# Exploring substitutions in an antibody designed against acylphosphatase

The target is acylphosphatase from Corynebacterium glutamicum.

Target sequence: MEKVRLTAFVHGHVQGVGFRWWTTSQARELKLAGSASNLSDGRVCVVAEGPQTQCEELLRRLKENPSSYRRPGHVDTVIEQWGEPRDVEGFVER

Starting antibody Fv, numbered sequentially along each chain: VH: EVQLVQSGAEVKKPGSSVKVSCKASGYTFSFSFISWVRQAPGQGLEWMGEIFPPLGVAYYAQKFQGRVTITADESTSTAYMELSSLRSEDTAVYYCARVGDDDRPGTYWGQGTLVTVSS VL: NFMLTQPHSVSESPGKTVTISCTRSSGSIGAFSVQWYQQRPGSAPTTVIYRDSDRSSGVPDRFSGSIDSSSNSASLTISGLKTEDEADYYCQSYDSSTQYGVFGGGTKLTVL

Folding the sequences together gives this model.
């Protein structure tokens, strides 16, 4: 049961609409550690650490259109990268 | 305050490489992208690539794939851009820029580094 | 795989209002935030607008940014023009498929 780190850059209408709060809720339900941060160029950076299956599910929820999890706003593109965990604790909205 | 300070101007010969540094202060280096943008004399801004320091993975414009390497060192809060196989057309001012976040919004630019490629 | 098209130059008298357009060739302008940069001769660019309409710190409120979905364009509007506003202005956004940035060609603003 190996931990992985997902870093996802989310483009779309995803700031000022509750998207980071929603992402935090989803990640906590999946028992993932990490963060969701607004960038000044309109992207949201989602970092998630945990079991690969759970990180893949969070990514699926970020990408699906239409959302089956009442995701606010509108996601146009998600660019993901996988990497080694940094062993962060908790999931925070930044 | 956020500051990006770049290394000094360089004169290079065709076929060589240049490595420009960009040292950040006044914010946590690991929370946003550092981008590299160049501007040839009399020309507009041209996006080269960006790096997200915690990930260590860079994204490059197609034009520069294979010639540019962007790296970051979190311990020194410094990003680097190396451009290889230099040609006279690579003469330009090279800028680094940091994408802001909710704590320090906007985009912050370095002062620029002139790289002159001449025989 | 998209372009941002700006007028080559615009000019207007002090005290008047100018609008600089930035038209996206493919994909929705509203889906990806637009940044606006000002570059005075001999200087590094500075950010005036980010996230379509937010002003950077220290930028006066006579600078504003907007999005027009019907023309698939962004606009930078500068009211109460001053001679120090004379500069090149660039819009910037992202490619939907690859996440790399794209600049518009730039607009030279002349204040006559």
């Amino acid at each position: 049961m190996e931990k992985v780190r997902l870093t996802a850059f989310v483009h779309g209408h995803v700031q000022g609409v509750g998207f980071r709060w929603w992402t935090t809720s989803q990640a906590r339900e999946l028992k993932l550690a990490g963060s969701a941060s607004n960038l000044s160029d309109g992207r949201v950076c989602v970092v998630a650490e945990g079991p690969q299956t759970q990180c893949e599910e969070l990514l699926r929820r970020l990408k699906e259109n239409p959302s089956s999890y009442r995701r606010p706003g509108h996601v146009d593109t998600v660019i993901e990268q996988w990497g080694e965990p940094r062993d962060v604790e908790g999931f925070v909205e930044r | 305050e956020v500051q990006l300070v770049q290394s000094g101007a360089e004169v290079k010969k065709p076929g060589s490489s240049v490595k420009v540094s960009c040292k950040a202060s006044g914010y946590t280096f690991s929370f946003s992208f550092i981008s590299w943008v160049r501007q040839a004399p009399g020309q507009g801004l041209e996006w080269m690539g960006e790096i997200f320091p915690p990930l260590g993975v860079a994204y490059y414009a197609q034009k520069f794939q294979g010639r540019v390497t962007i790296t970051a060192d979190e311990s020194t809060s410094t990003a680097y851009m190396e451009l290889s196989s230099l040609r006279s057309e690579d003469t330009a001012v090279y800028y680094c820029a940091r994408v802001g976040d909710d704590d320090r919004p906007g985009t912050y630019w370095g002062q620029g580094t002139l790289v002159t490629v001449s025989s | 795989n998209f372009m941002l098209t700006q007028p080559h130059s615009v000019s207007e008298s002090p005290g008047k209002t100018v609008t600089i357009s930035c038209t996206r060739s493919s994909g929705s302008i509203g889906a990806f935030s637009v940044q606006w940069y000002q570059q005075r001769p001999g200087s590094a660019p500075t950010t005036v607008i980010y996230r379509d309409s937010d002003r950077s710190s220290g930028v006066p409120d006579r600078f504003s940014g907007s999005i027009d979905s019907s023309s698939n364009s962004a606009s930078l509007t500068i009211s109460g023009l001053k001679t120090e506003d004379e500069a090149d202005y660039y819009c910037q956004s992202y490619d939907s498929s690859t996440q790399y940035g794209v600049f518009g060609g730039g607009t030279k603003l002349t204040v006559l």

Every structure and every effect on binding described here is predicted by computer, not measured.

## 1. What does light-chain Y94R do?

Prediction: Computed binding goes down, so the starting design remains the running best.

In CDR-L3, Y94 rests against target H11, D41 and R43, hydrogen-bonding to D41 and R43. Arginine forms a salt bridge with D41, but leaves H11 and brings its positive charge close to R43. That repulsion may outweigh the new attraction.

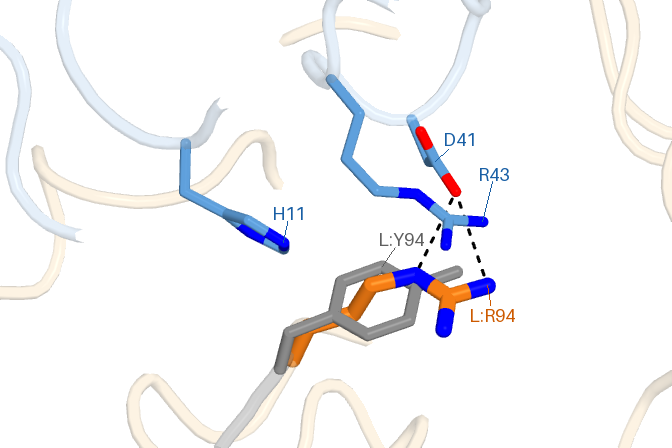
Light-chain Y94R, with the old side chain in gray, the new one in orange and target H11, D41 and R43 in blue. Here and below, any dashes link polar atoms that lie close in one sampled model; a bond that most other predictions lack is treated as absent in the text.

## 2. How does light-chain A31S/Y94L fare?

Prediction: This candidate ranks higher and becomes the running best, carrying both substitutions forward.

Leucine keeps the tyrosine's contacts with target H11, D41 and R43 without its hydrogen bonds, suggesting that those bonds are dispensable. In CDR-L1, A31 sits against target D76, whereas serine only grazes G12, H13 and D76. Because the substitutions arrive together, neither can be given the credit.

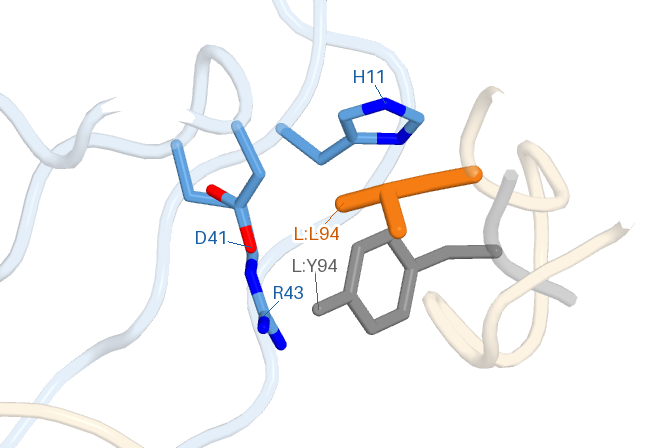
Light-chain Y94L beside target H11, D41 and R43.

## 3. What happens with light-chain Q99W?

Prediction: The antibody is predicted to bind more weakly, and the substitution is dropped.

Q99, in CDR-L3, touches target F9, H11, R43 and I79, and hydrogen-bonds to T77 and the backbone of F9. Tryptophan covers much of the same surface but makes neither bond. Extra bulk appears to be a poor exchange for the glutamine's polar tip.

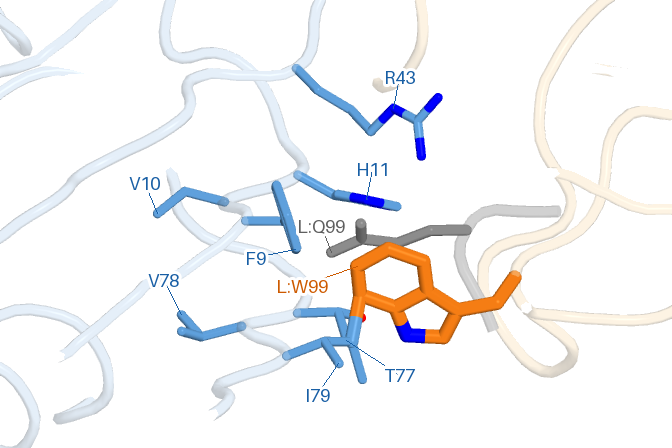
Light-chain Q99W among target residues including F9, H11, R43, T77 and I79.

## 4. What is the effect of heavy-chain F52M/P105Q?

Prediction: Computed binding falls sharply, and neither substitution is kept.

F52, in CDR-H2, lies against F9 and C45 on the target's strands, while P105, in CDR-H3, only brushes target S40. With both replaced, the antibody cannot be placed reliably on the target. Losing the aromatic ring is a plausible cause, but removing a proline can also loosen a loop, and this candidate cannot separate the two.

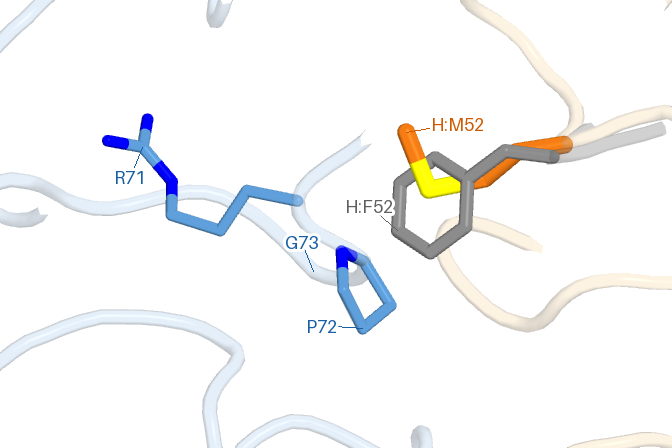
Heavy-chain F52M with target R71, P72 and G73, the old binder overlaid on the new pose.

## 5. Where does heavy-chain E50Y rank?

Prediction: It probably ranks lower, and the glutamate stays.

E50, in CDR-H2, forms a salt bridge with target R43. Tyrosine still hydrogen-bonds to that arginine but cannot balance its charge, which may explain the likely decline. Nearby contacts also shift: heavy-chain F52 picks up target T7, while heavy-chain L55 loses target F9.

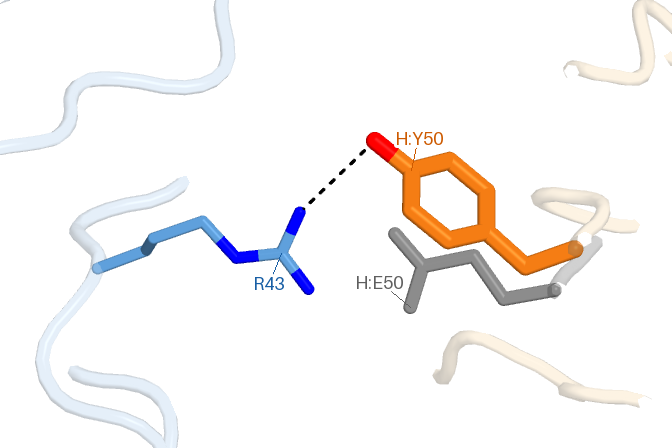
Heavy-chain E50Y next to target R43.

## 6. What does heavy-chain G100Y do?

Prediction: The substitution is predicted to be severely damaging and is set aside.

G100, in CDR-H3, hydrogen-bonds through its backbone to target loop residue S40, including directly to the S40 backbone. The tyrosine variant has no dependable binding arrangement. Such a close approach between main chains may leave no room for a large ring.

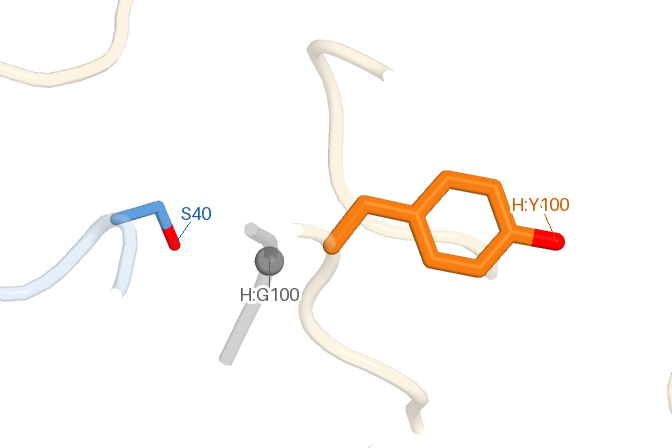
Heavy-chain G100Y with target S40.

## 7. How does heavy-chain G100L fare?

Prediction: It ranks far below the running best, so G100 is retained.

Leucine also leaves the antibody's placement uncertain, with no trustworthy counterpart to the glycine's bonds with target S40. Since aromatic and aliphatic replacements fare alike, this position probably depends on glycine's small size or its unusual backbone freedom.

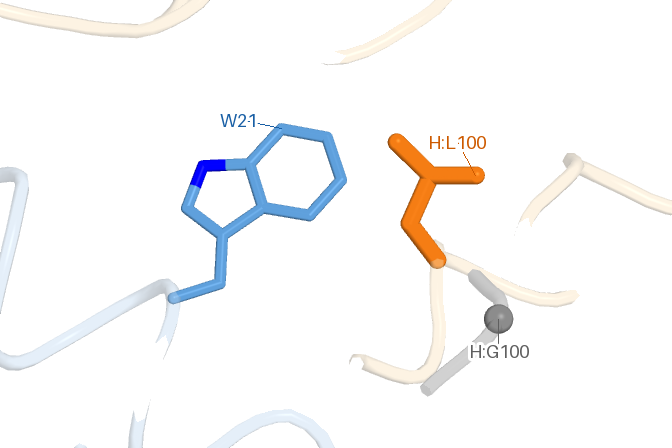
Heavy-chain G100L with target W21, the old binder overlaid on the new pose.

## 8. What happens with light-chain Q99I?

Prediction: Computed binding goes down, and the running best is unchanged.

Where glutamine reaches across the target's strands and hydrogen-bonds to F9 and T77, isoleucine merely skims target R43. Heavy-chain D101 and D102 gain hydrogen bonds to target S40 and N38, respectively, but these apparently cannot make up for a short, branched side chain that leaves its own patch uncovered.

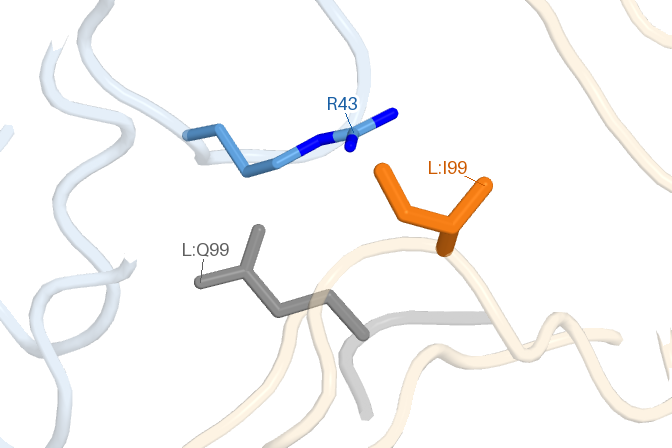
Light-chain Q99I with target R43, the old binder overlaid on the new pose.

## 9. What is the effect of heavy-chain F31Q/G106H?

Prediction: This candidate is predicted to bind much more weakly, and both substitutions are discarded.

F31, in CDR-H1, leans on target R94, and the backbone of G106, in CDR-H3, hydrogen-bonds to target S40. After the change, the modelled complex is too uncertain to interpret. Histidine may crowd the S40 loop, though the loss of the phenylalanine could also contribute.

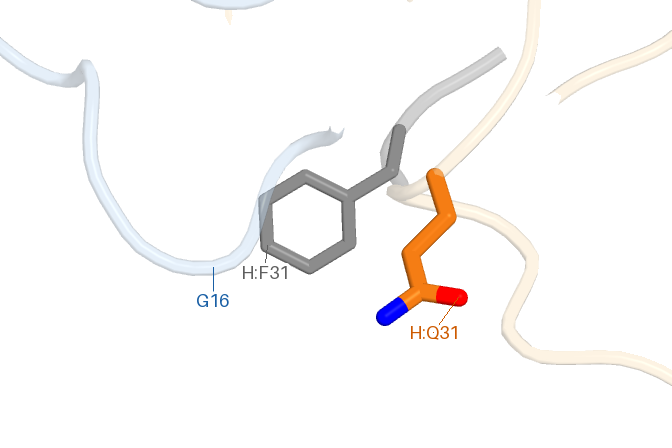
Heavy-chain F31Q with target G16, the old binder overlaid on the new pose.

## 10. Where does light-chain Q99V rank?

Prediction: It ranks lower, so glutamine keeps its place.

Valine holds on to target I79 but gives up the glutamine's contacts with F9, H11 and R43, along with its hydrogen bonds. As with isoleucine, the side chain seems to lack both the reach and the polarity that this patch favors.

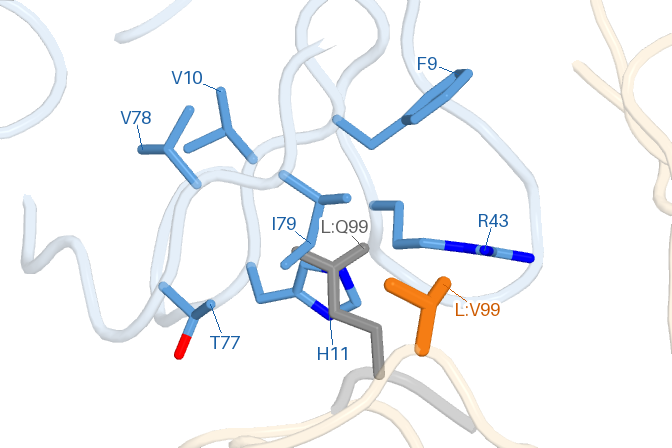
Light-chain Q99V among target residues including F9, H11, R43, T77 and I79.

## 11. What does light-chain F32S do?

Prediction: Computed binding rises by a large margin, making this candidate the running best.

F32, in CDR-L1, presses against target H11 and D76, whereas serine makes no lasting contact with the target. Heavy-chain F52 gains target T7, but the contacts alone do not explain so large an improvement. Perhaps the hydrophobic ring fits awkwardly beside the polar H11 and charged D76. A residue can touch the target without helping the design.

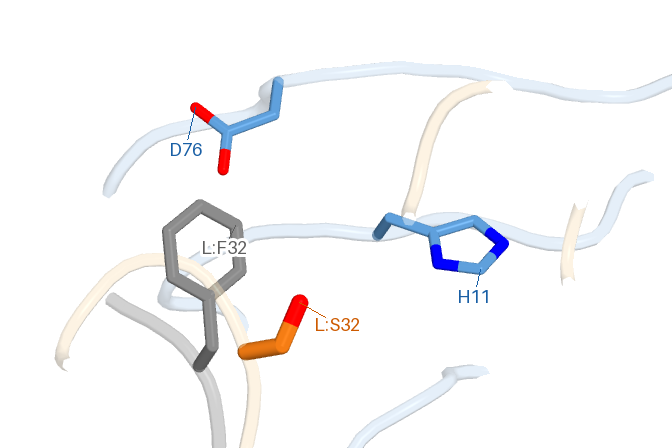
Light-chain F32S with target H11 and D76.

## 12. How does heavy-chain S32N/light-chain S33K fare?

Prediction: The pair is predicted to be tolerated, with no clear gain, and is not carried forward.

In CDR-H1, asparagine loses the serine's faint contact with target L39. In CDR-L1, lysine settles against target D41 and G42, which the serine there only grazes, but forms no salt bridge with D41. The two effects may each be small, or they may cancel.

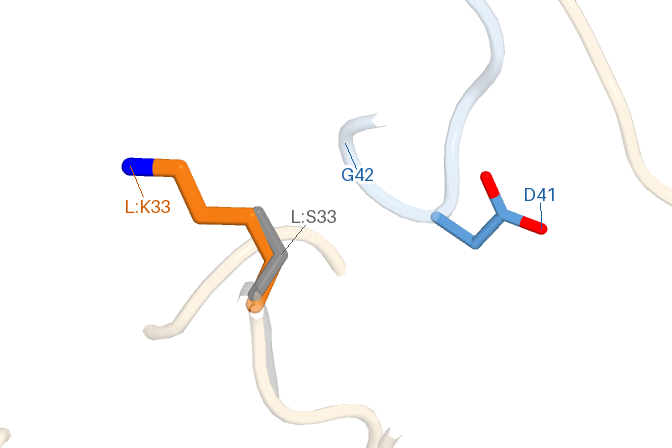
Light-chain S33K beside target D41 and G42.

## 13. What happens with heavy-chain D102E?

Prediction: Computed binding holds about level, and the aspartate stays.

D102, in CDR-H3, forms a salt bridge with R20 on a target helix. The longer glutamate instead lies against target N38 and R94. The even trade suggests that this particular salt bridge is replaceable.

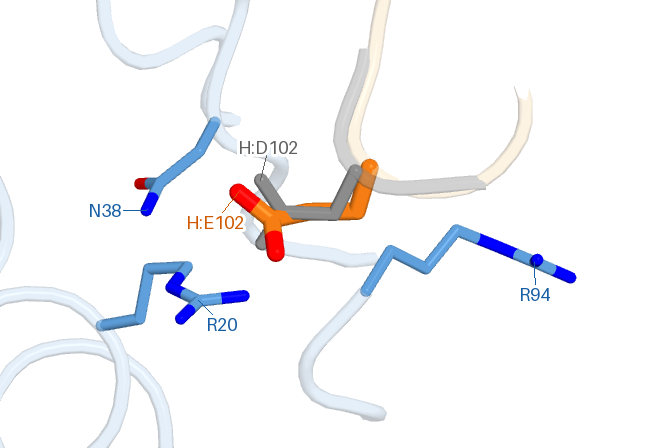
Heavy-chain D102E with target R20, N38 and R94.

## 14. What is the effect of heavy-chain F31Y?

Prediction: The candidate ranks about the same as the running best and is not adopted.

With a hydroxyl added, the CDR-H1 ring exchanges target R94 for V47. Target R94 in turn gains a hydrogen bond with heavy-chain Y27 and salt bridges with heavy-chain D101 and D103. These bring no evident benefit, possibly because polar groups must give up favorable interactions with water to pair with each other.

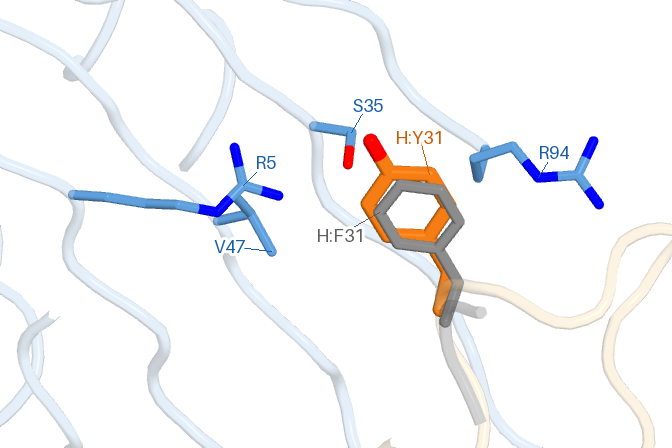
Heavy-chain F31Y with target R5, S35, V47 and R94.

## 15. Where does heavy-chain F52I rank?

Prediction: It ranks far lower and is rejected.

In the running best, F52 spans target T7, F9 and C45, but isoleucine reaches only F9. Its neighbors rearrange too: heavy-chain F33 loses target R43, and heavy-chain P54 loses its backbone hydrogen bond to target R86. Hydrophobicity alone seems insufficient where a broad, flat ring fits.

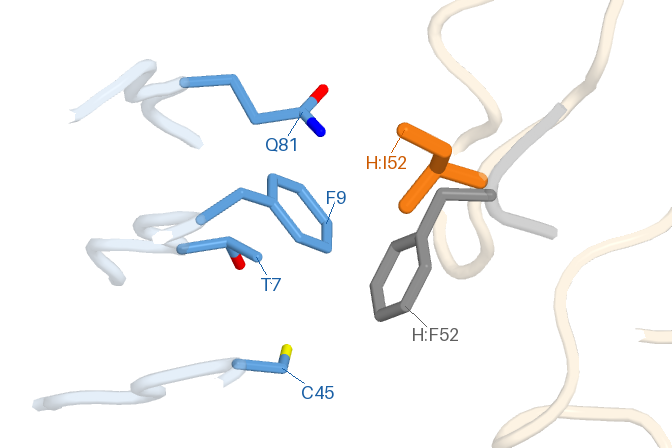
Heavy-chain F52I with target T7, F9, C45 and Q81.

## 16. What does heavy-chain F52Q do?

Prediction: Computed binding drops steeply, so the phenylalanine remains.

Glutamine keeps target F9 and adds a hydrogen bond to Q81, but lets go of T7 and C45. Heavy-chain P53 and F33 pick up those target residues without rescuing the design. Together with the isoleucine result, this points to the ring's shape as the important feature.

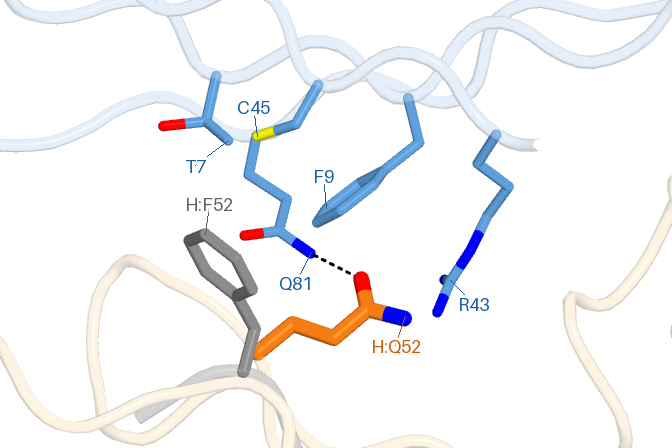
Heavy-chain F52Q with target T7, F9, R43, C45 and Q81.

## 17. How does light-chain Q99M fare?

Prediction: The substitution is predicted to be damaging and is left out.

In the current running best, Q99 touches target F9, H11 and I79 and hydrogen-bonds to H11 and R43. Methionine has similar reach and still meets H11 and I79, but loses F9 and the hydrogen bonds. Every replacement tried here lacks the amide and ranks lower, suggesting that this group matters beyond length alone.

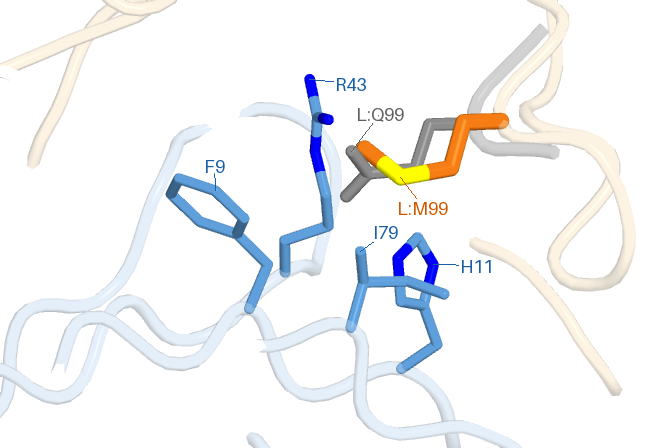
Light-chain Q99M with target F9, H11, R43 and I79.

## 18. What happens with heavy-chain P54D?

Prediction: The antibody is predicted to bind more tightly, and this candidate becomes the running best.

P54, in CDR-H2, offers target R86 only a backbone hydrogen bond. Aspartate preserves it and adds salt bridges to target R5 and R86. Placing a negative charge by these arginines probably accounts for the gain, which comes even though heavy-chain F52 loses touch with target T7.

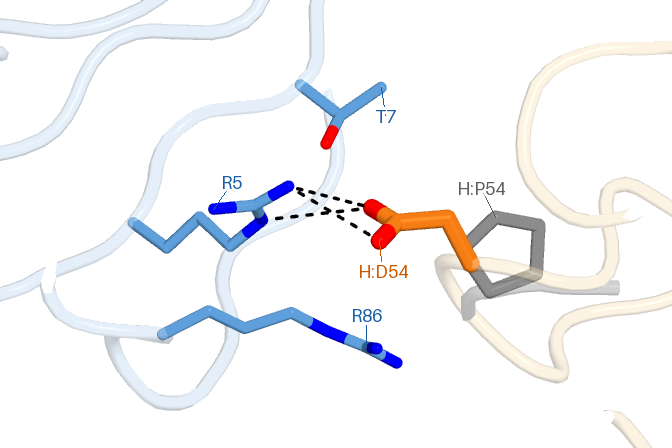
Heavy-chain P54D with target R5, T7 and R86.

## What this target wants from a binder

The best design overall combines heavy-chain P54D with light-chain A31S/F32S/Y94L. It ranks far above the starting design, and its interface is predicted with confidence.

Final sequence: VH: EVQLVQSGAEVKKPGSSVKVSCKASGYTFSFSFISWVRQAPGQGLEWMGEIFPDLGVAYYAQKFQGRVTITADESTSTAYMELSSLRSEDTAVYYCARVGDDDRPGTYWGQGTLVTVSS VL: NFMLTQPHSVSESPGKTVTISCTRSSGSIGSSSVQWYQQRPGSAPTTVIYRDSDRSSGVPDRFSGSIDSSSNSASLTISGLKTEDEADYYCQSLDSSTQYGVFGGGTKLTVL

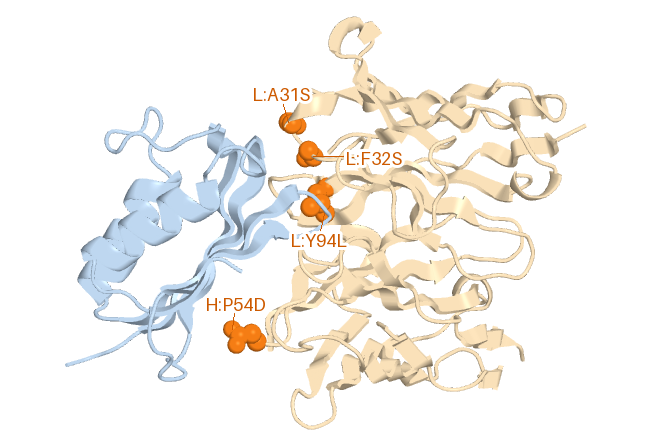
The whole final complex, with the target in pale blue, the binder in pale orange and side chains that differ from the start as orange spheres.

The predictions favor a hydrophobic center over the target's strands, with the ring of heavy-chain F52 against target F9 and C45. Heavy-chain F33, L55 and Y59 also surround F9, although their importance is untested. Alongside them, light-chain position 99 does best with glutamine, which can both cover the surface and hydrogen-bond to it.

At the target's S40 loop, the predictions favor glycine at heavy-chain position 100. Keeping heavy-chain G106 is also prudent, though the evidence comes only from a paired substitution. Acidic side chains suit the nearby arginines: aspartate at heavy-chain 54 for target R5 and R86, and probably glutamate at heavy-chain 50 for target R43. Heavy-chain positions 31 and 102 tolerate conservative changes.

On the light chain, the predictions prefer a small serine to phenylalanine at position 32 and accommodate an uncharged leucine at 94. They argue against putting a positive charge there beside target R43, adding bulk at heavy-chain 100, removing the ring at heavy-chain 52, or trading the amide of light-chain Q99 for a hydrophobic side chain.